Fitting a nanobody to a DUF6593 protein

A surface that mixes oily side chains with charged ones poses a chemical problem: a binder gains by covering the first kind, but pays for stripping water from the second unless it supplies polar partners. This site, on a DUF6593 domain-containing protein from Coniophora puteana, has both, spread over strands, helices and loops. All structures and binding outcomes here were computed, and none was measured.

The target, possibly a single domain of that protein: MHLTFSSHDVTNTTLTSDNGHAMFRVDTTGSALSGRTTTIHKTYTDKGGELRSEVVAQIDWQLLHGTTLRFNGNTVNAESFIQNSGLRRRDFSFTGPDGKVYKWHADLRSLQLDAFDGTTVATGSGGKRSLFGSHDGHLTINQAAYFMIDAIVMTFVYVEGTMERRKKAAVAAAAS

The starting nanobody: EVQLVESGGGLVQAGGSLRLSCVASGIISSNNPMAWYRQPPGNERDWVATIAGDIILYADSVKGRFTVSRDNAKNTLYLQMNSLEPEDTATYYCWDFFGQIWGQGTLVTVSS

Predicted starting complex, target first:
């Protein structure tokens, strides 16, 4: 499954399949003072041709109290759901619905999701803007991981959002 | 908060069958993965099966013997266990993946 992002900001975007079907919508509300919340919606077209959506997850970004995840009224500390580790804190691991460990590895240009046996099950990029052009982000999910597409999208948005927040914090610290 | 309650455990002879139920106190999206785990006496909790939308996965040790189903109208997840073996003796738990919530468990004992 290949999903194309409508923008380079993975926290405010739409993910569309190759068939032109909108699969997910991601939007962020709030401010630095009130706290920002990213909401991930799953979208589909019903038999009557109407676009339907439901909330998959909400990410409450916090500077002082840790980021939290909300699922249908349940609140979970993000660090208990997905653990950050590894060199330069670029590895993000979670236990999938099948009881197996999956790890996002974030490099400068892309994210790669590996199963515990080393098999790559998803790859993606949030997209880029440069002086000479831009390109949209993408997320490719292997069929073996279709049982957890929603988890892959949510963890991708969380990891990209975390890495982007770190980049902004590092830039701000260097400028002061 | 969603709560999960398992039922249907008990004592059964080898070769027998049981059907476990897991009732959720709130609506769970059909796309939210739900799973069955089991914890044999003195051992770690092992994954048994997962249902996510139309996709169902089984551990190799239970394939062909166990069947997962879901009744969305009743907010209930089922585990039909056939051809039970003494090695299937465990406390069985259901798990809400996105909620990160476990049920209390139901004990299954398979005698030879």
């Amino acid at each position: 499954m290949h999903l194309t992002f409508s923008s380079h900001d993975v926290t405010n975007t739409t993910l569309t399949s190759d068939n032109g079907h909108a699969m997910f919508r991601v939007d962020t509300t709030g401010s630095a003072l009130s706290g920002r919340t990213t909401t991930i919606h799953k979208t589909y077209t019903d038999k009557g041709g109407e676009l339907r959506s439901e909330v998959v997850a909400q990410i409450d970004w916090q500077l002082l109290h840790g980021t939290t995840l909300r699922f249908n009224g349940n609140t979970v500390n993000a660090e208990s759901f997905i653990q950050n580790s590894g060199l330069r804190r670029r590895d993000f691991s979670f236990t999938g619905p099948d009881g197996k460990v999956y790890k996002w590895h974030a490099d400068l240009r892309s994210l790669q999701l590996d199963a515990f046996d080393g098999t790559t099950v998803a790859t993606g990029s949030g997209g880029k803007r440069s002086l000479f052009g831009s390109h949209d982000g993408h997320l490719t999910i292997n069929q073996a991981a279709y049982f957890m597409i929603d988890a892959i999208v949510m963890t991708f948005v969380y990891v990209e959002g975390t890495m982007e927040r770190r980049k902004k914090a590092a830039v701000a610290a260097a400028a002061s | 908060e969603v709560q999960l309650v398992e039922s249907g455990g008990g004592l059964v002879q080898a070769g027998g069958s049981l059907r476990l139920s897991c009732v959720a106190s709130g609506i769970i999206s059909s796309n939210n993965p739900m799973a069955w785990y089991r914890q044999p006496p003195g051992n770690e909790r092992d994954w048994v099966a997962t249902i996510a939308g139309d996709i169902i996965l089984y551990a190799d040790s239970v394939k062909g013997r166990f069947t997962v189903s879901r009744d969305n109208a009743k907010n209930t997840l089922y585990l039909q266990m056939n051809s039970l073996e003494p090695e299937d003796t465990a406390t069985y738990y259901c798990w809400d993946f996105f909620g990160q919530i476990w049920g209390q468990g139901t004990l299954v004992t398979v005698s030879s």

Residues are numbered sequentially along each chain, not by an antibody scheme. In the starting model, the binder's CDR3 loop covered a largely hydrophobic patch including target Phe71, Phe81 and Ala151. CDR2 lay against target Tyr146 and Phe147, CDR1 reached target Glu54, and all three loops met target Pro97. Each variant was made from the best design so far, the current lead, and compared with it.

When L57D was introduced, predicted binding weakened greatly. In CDR2, binder Leu57 had rested against target Phe147, and the variant could not be placed reliably on the target. Aspartate is shorter than an ideal ring cover and costly to dehydrate, so it probably made a poor substitute for leucine there.

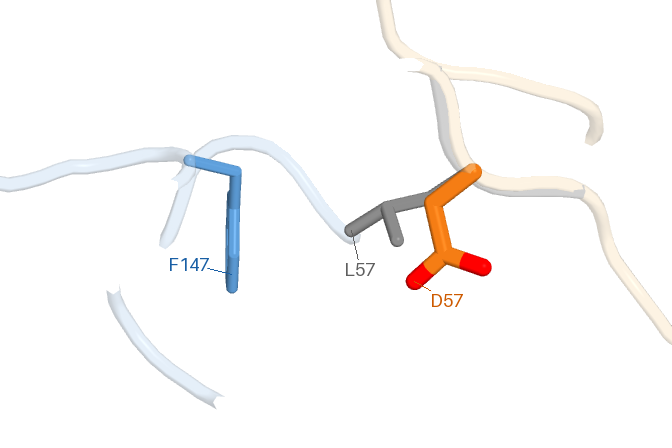
L57D on the earlier pose beside target Phe147, with the old side chain gray, the new one orange and target residues blue. The close-ups each come from a single predicted structure, whose polar contacts are dashed; the description keeps to bonds found in a majority of the models.

Carrying I55R and F97E, the binder was severely impaired in predicted binding. It also sat differently. Binder Arg55 formed a salt bridge with target Asp98 and kept contact with Phe147, but not Tyr146. In CDR3, binder Phe97 had covered target Phe81, Phe94, Gly96, Pro97 and Ala151; Glu97 instead touched Met23 and paired with Lys42, close to the like charge of Asp150. The salt bridges apparently could not repay the lost hydrophobic contact, though neither edit was tested alone.

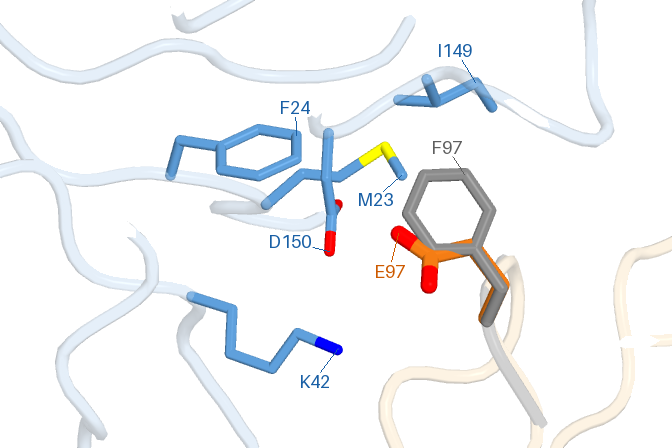
F97E near target Met23, Lys42 and Asp150, with the old binder laid onto the new pose.

For A52V, the prediction was a steep drop in affinity. The methyl group of binder Ala52, in CDR2, had touched target Phe147, and with valine no dependable complex emerged. Both residues are hydrophobic, which suggests that the trouble was room for a branched side chain.

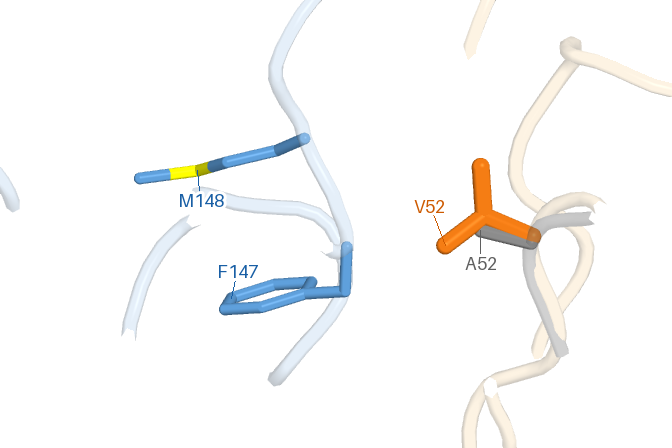
A52V on the earlier pose beside target Phe147 and Met148.

Together, A35K and W95Y were expected to weaken binding greatly. Binder Ala35 had only grazed target Pro97, while Trp95 in CDR3 had lain across Gly96 and Pro97. The variant's placement was uncertain. Lysine may have crowded a charge into this region, or tyrosine may have covered the loop less well than the broader tryptophan.

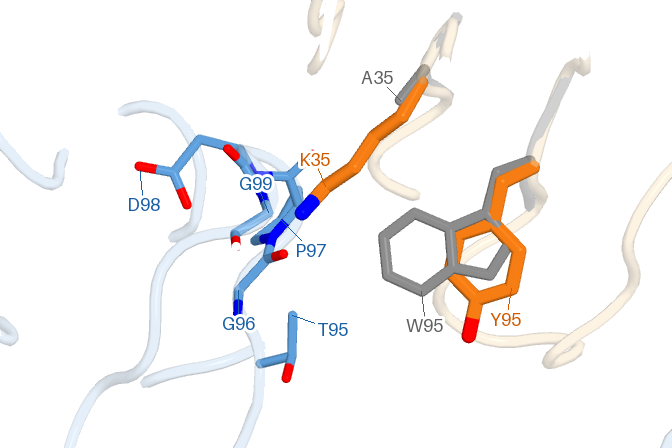
W95Y and A35K on the earlier pose beside target Gly96, Pro97 and Asp98.

The G99S variant's modelled affinity seemed about the same as the current lead's. Binder Gly99, in CDR3, had skimmed target Phe71, Asn74 and Val76. Serine made fuller contact with Asn74, but neighbouring binder Phe98 lost touch with target Val56. Gain and loss may have cancelled, and the starting design remained the lead.

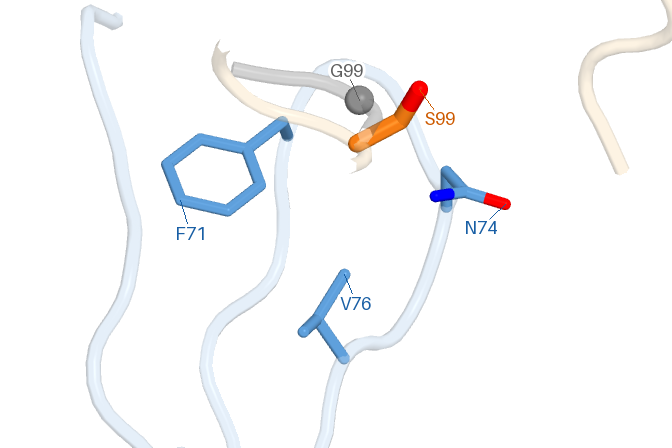
G99S near target Phe71, Asn74 and Val76.

With S29Y introduced, predicted binding improved. In CDR1, binder Ser29 had hydrogen-bonded to target Glu54. Tyrosine lay against Glu54, Val56 and Asp150 and hydrogen-bonded to Asp150, while binder Phe98 gained contact with target Met154. Tyrosine plausibly suits such mixed surroundings because its ring covers nonpolar atoms while its hydroxyl satisfies a carboxylate. This variant became the current lead.

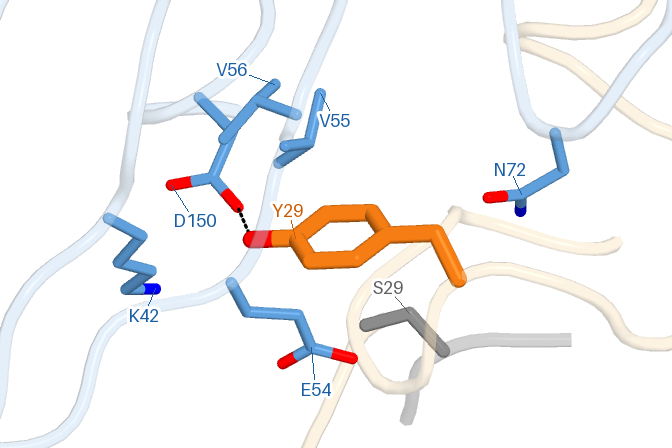
S29Y among target Glu54, Val56 and Asp150.

Carrying Q100S, the binder fell far behind the current lead in predicted binding. Binder Gln100, in CDR3, had leaned on target Val76 and Phe81, and the serine variant found no convincing pose. Glutamine is polar at its tip, but its methylene groups can cover hydrophobic surface, a reach that serine probably could not match.

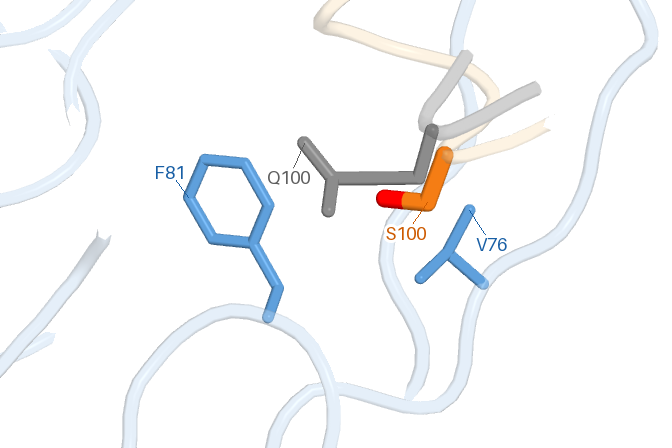
Q100S on the earlier pose beside target Val76 and Phe81.

The pair A35K and F98M was flagged for a large loss of computed affinity. Binder Phe98 had nestled among target Val56, Phe71, Asp150, Ala151 and Met154, while Ala35 sat at the fringe of target Pro97. No reliable complex was obtained. Flexible methionine may fill that space less well than a flat ring, but A35K had now appeared in two large predicted losses and could account for both.

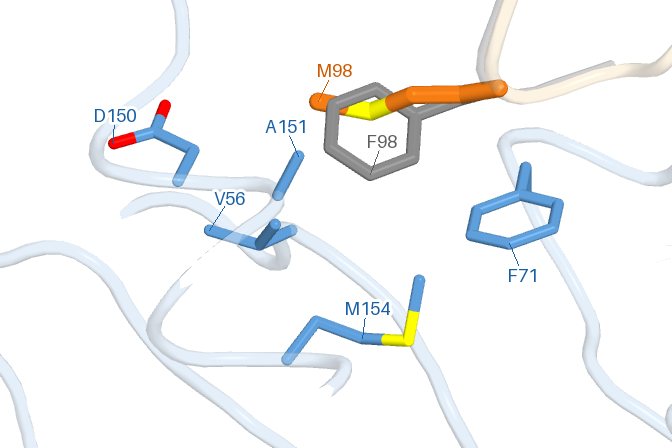
F98M on the earlier pose among target Val56, Phe71, Asp150, Ala151 and Met154.

Y29F with S30V was expected to weaken binding sharply. Binder Tyr29 had hydrogen-bonded to target Asp150, and Ser30 to target Glu54. The edits removed both hydroxyls, and the model no longer settled on a trustworthy pose. Leaving acidic groups without partners is a likely cause, though the share due to each edit is unknown.

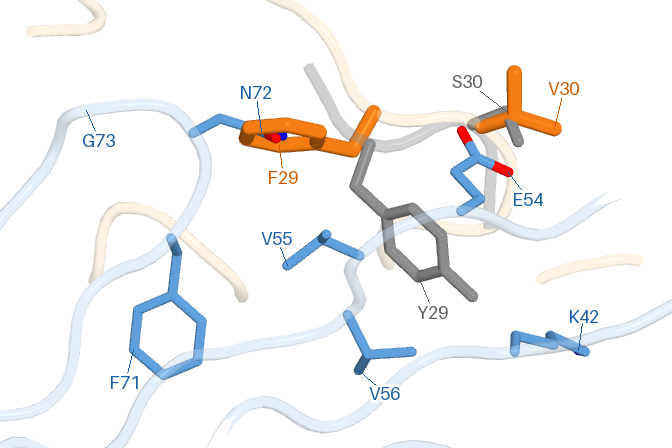
Y29F and S30V on the earlier pose near target Lys42, Glu54 and Val56.

The N31D variant appeared to match the current lead in predicted affinity. Binder Asn31, in CDR1, had only brushed target Lys42, Glu54 and Asp150. Aspartate formed a salt bridge with Lys42 but also came near the negative Asp150, so repulsion may have offset attraction. The edit was not kept.

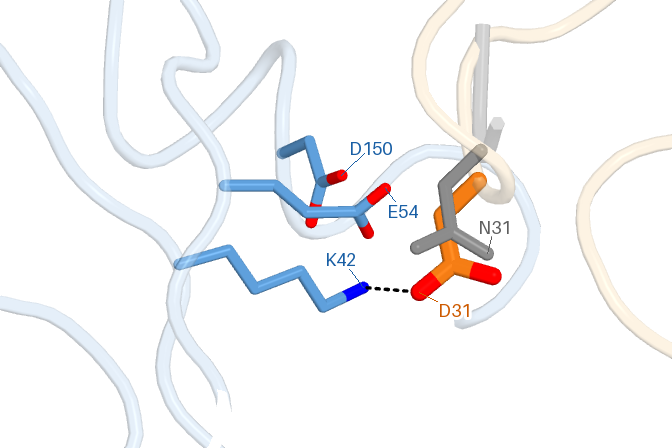
N31D near target Lys42, Glu54 and Asp150.

When N31F was introduced, predicted binding strengthened. Where asparagine had made little contact, the ring lay against target Lys42 and Tyr44. Binder Tyr29 also gained contact with target Val55 and a backbone hydrogen bond to Asn72. Lysine has a long hydrocarbon stem, and covering it along with the nearby tyrosine seemed more useful than pairing with its charge. N31F joined S29Y in the current lead.

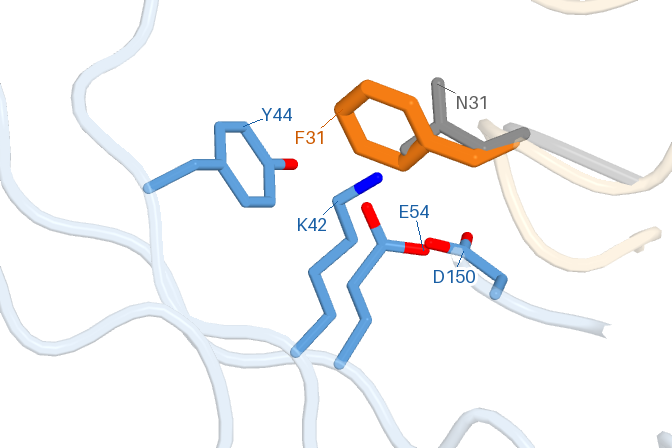
N31F near target Lys42, Tyr44, Glu54 and Asp150.

Carrying Y29S and F97Y, the binder was heavily impaired in modelled binding. Binder Ser29 hydrogen-bonded to target Glu54 but gave up tyrosine's contacts with Lys42, Val55, Val56, Asn72 and Asp150. Binder Ser30 lost its hydrogen bonds to Glu54 and Phe98 lost target Met154, although Phe31 gained Glu54. Binder Tyr97 kept phenylalanine's contacts and added a hydrogen bond to the backbone of target Thr95. The losses thus centred on CDR1.

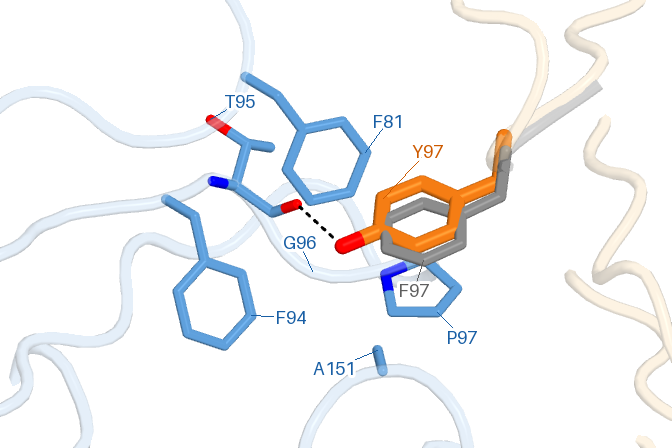
F97Y among target Phe81, Thr95, Gly96, Pro97 and Ala151.

For F97Y alone, computed affinity came out about level with the current lead's. The ring again covered target Phe81, Gly96, Pro97 and Ala151, and the hydroxyl again reached the Thr95 backbone. A new hydrogen bond may do little more than replace those made with water. This result pointed to Y29S as the source of the preceding loss, and the lead kept Phe97.

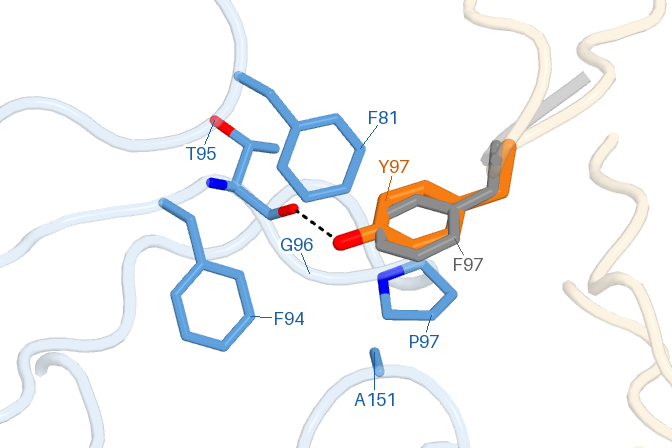
F97Y beside target Phe81, Phe94, Thr95 and Pro97.

I56K was expected to leave binding essentially as it was. Neither isoleucine nor lysine at this CDR2 position touched the target consistently, which probably explains why a charge was tolerated. The backbone hydrogen bond between binder Tyr29 and target Asn72 disappeared with no evident cost. The current lead was unchanged.

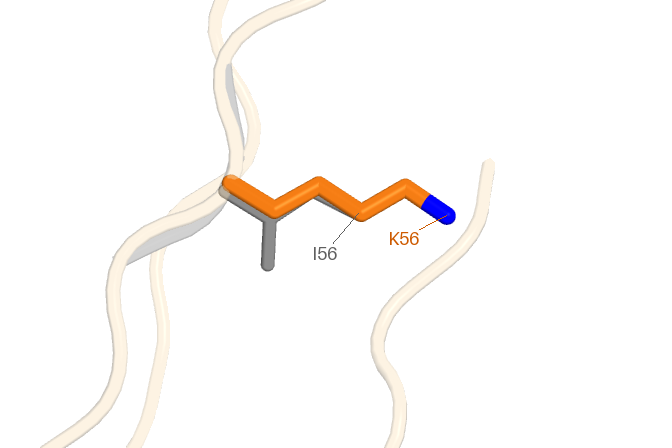
I56K, with no target residue close enough to be drawn.

With I55F and I56K together, predicted affinity appeared higher than the current lead's. Binder Phe55 rested on target Tyr146 and Phe147, as isoleucine had, while Lys56 still made no lasting contact. Because I56K alone had been neutral, the gain most likely came from I55F. The partners were unchanged, but a flat ring may fit these aromatics better than a branched chain. Both edits entered the current lead.

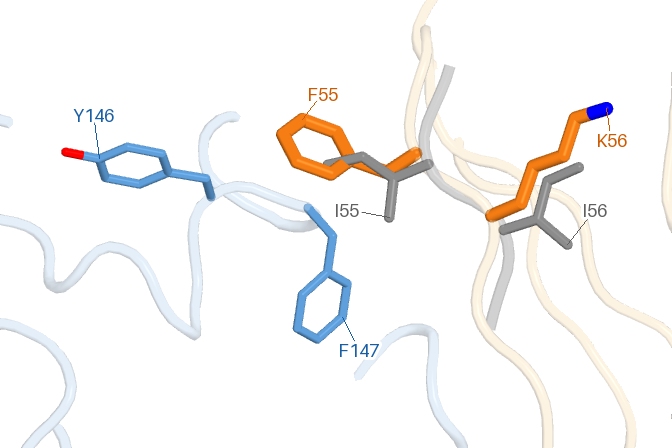
I55F and I56K near target Tyr146 and Phe147.

When Y29R and L57Y were introduced, predicted binding weakened drastically. Binder Tyr29 had spanned target Lys42, Glu54, Val55, Val56 and Asp150, and Leu57 had touched target Phe147. The variant had no well-defined pose. Arginine might suit the acids but clash in charge with Lys42, and tyrosine might be too bulky in place of leucine; either edit could have been responsible.

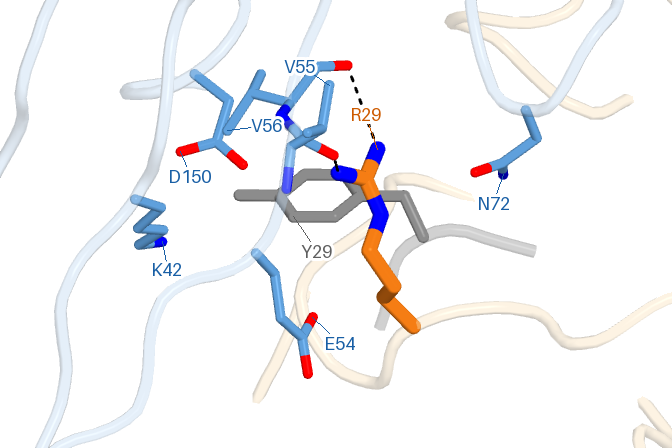
Y29R near target Lys42, Glu54, Val56 and Asp150.

Carrying P33I, the binder was much poorer in predicted binding. Binder Pro33, in CDR1, had sat against target Pro97, and the isoleucine variant could not be positioned with confidence. Proline is compact and restricts the backbone, so replacing it may have disturbed both the local fit and the shape of the loop.

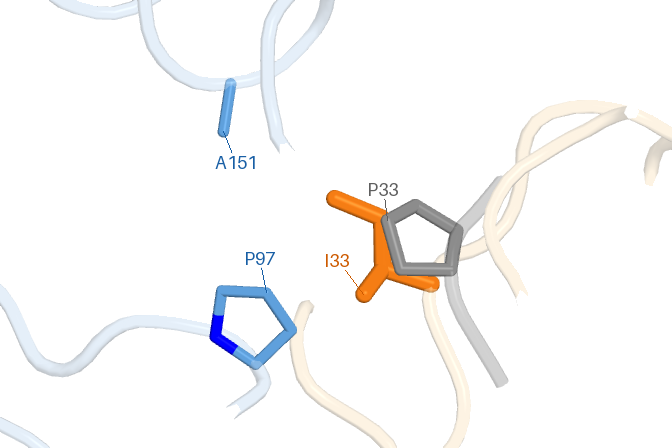
P33I beside target Pro97 and Ala151.

For T50F, the computed verdict was a large fall in affinity. Binder Thr50, in CDR2, had touched target Pro97 and hydrogen-bonded to its backbone. With phenylalanine, no credible pose was found. The edit removed a hydroxyl and added considerable bulk, probably where there was little room for it.

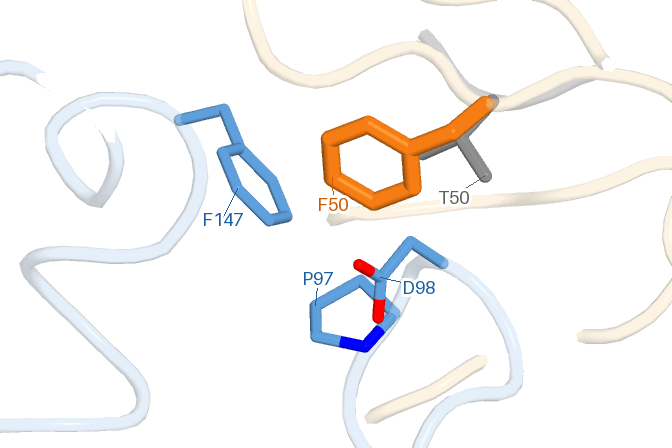
T50F on the earlier pose near target Pro97, Asp98 and Phe147.

The best design overall carried S29Y, N31F, I55F and I56K. Its interface was modelled with confidence, and it was predicted to bind far better than the starting nanobody.

Its sequence: EVQLVESGGGLVQAGGSLRLSCVASGIIYSFNPMAWYRQPPGNERDWVATIAGDFKLYADSVKGRFTVSRDNAKNTLYLQMNSLEPEDTATYYCWDFFGQIWGQGTLVTVSS

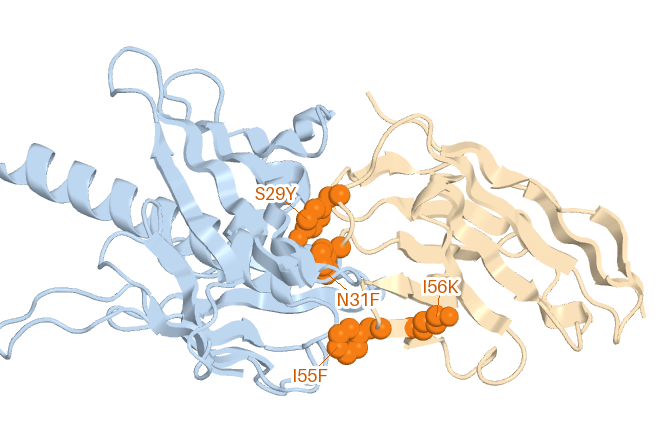
The final complex, with the target pale blue, the binder pale orange and the side chains that differ from the start as orange spheres.

For this target, the predictions favor aromatic rings at selected positions around a conserved core. At binder position 29, they favor tyrosine, covering target Val56 and hydrogen-bonding to Asp150, with Ser30 beside it bonding to Glu54. They favor phenylalanine at binder position 31, against target Lys42 and Tyr44, and at 55, against target Tyr146 and Phe147.

Around target Pro97, the models favor keeping binder Pro33 and the small, hydrogen-bonding Thr50. Binder position 97 accepted phenylalanine or tyrosine, and Gln100 appeared to need its length to reach target Val76 and Phe81. Binder Trp95 and Phe98 also carried the modelled interface, although they were only ever changed alongside A35K. Positions 56 and 99 tolerated the edits tried.

The predictions argue against added bulk at binder positions 50 and 52, against an acid in place of Leu57, and against removing the hydroxyls at 29 and 30 together. No variant that added a charge at the interface was predicted to bind better, even when a salt bridge formed.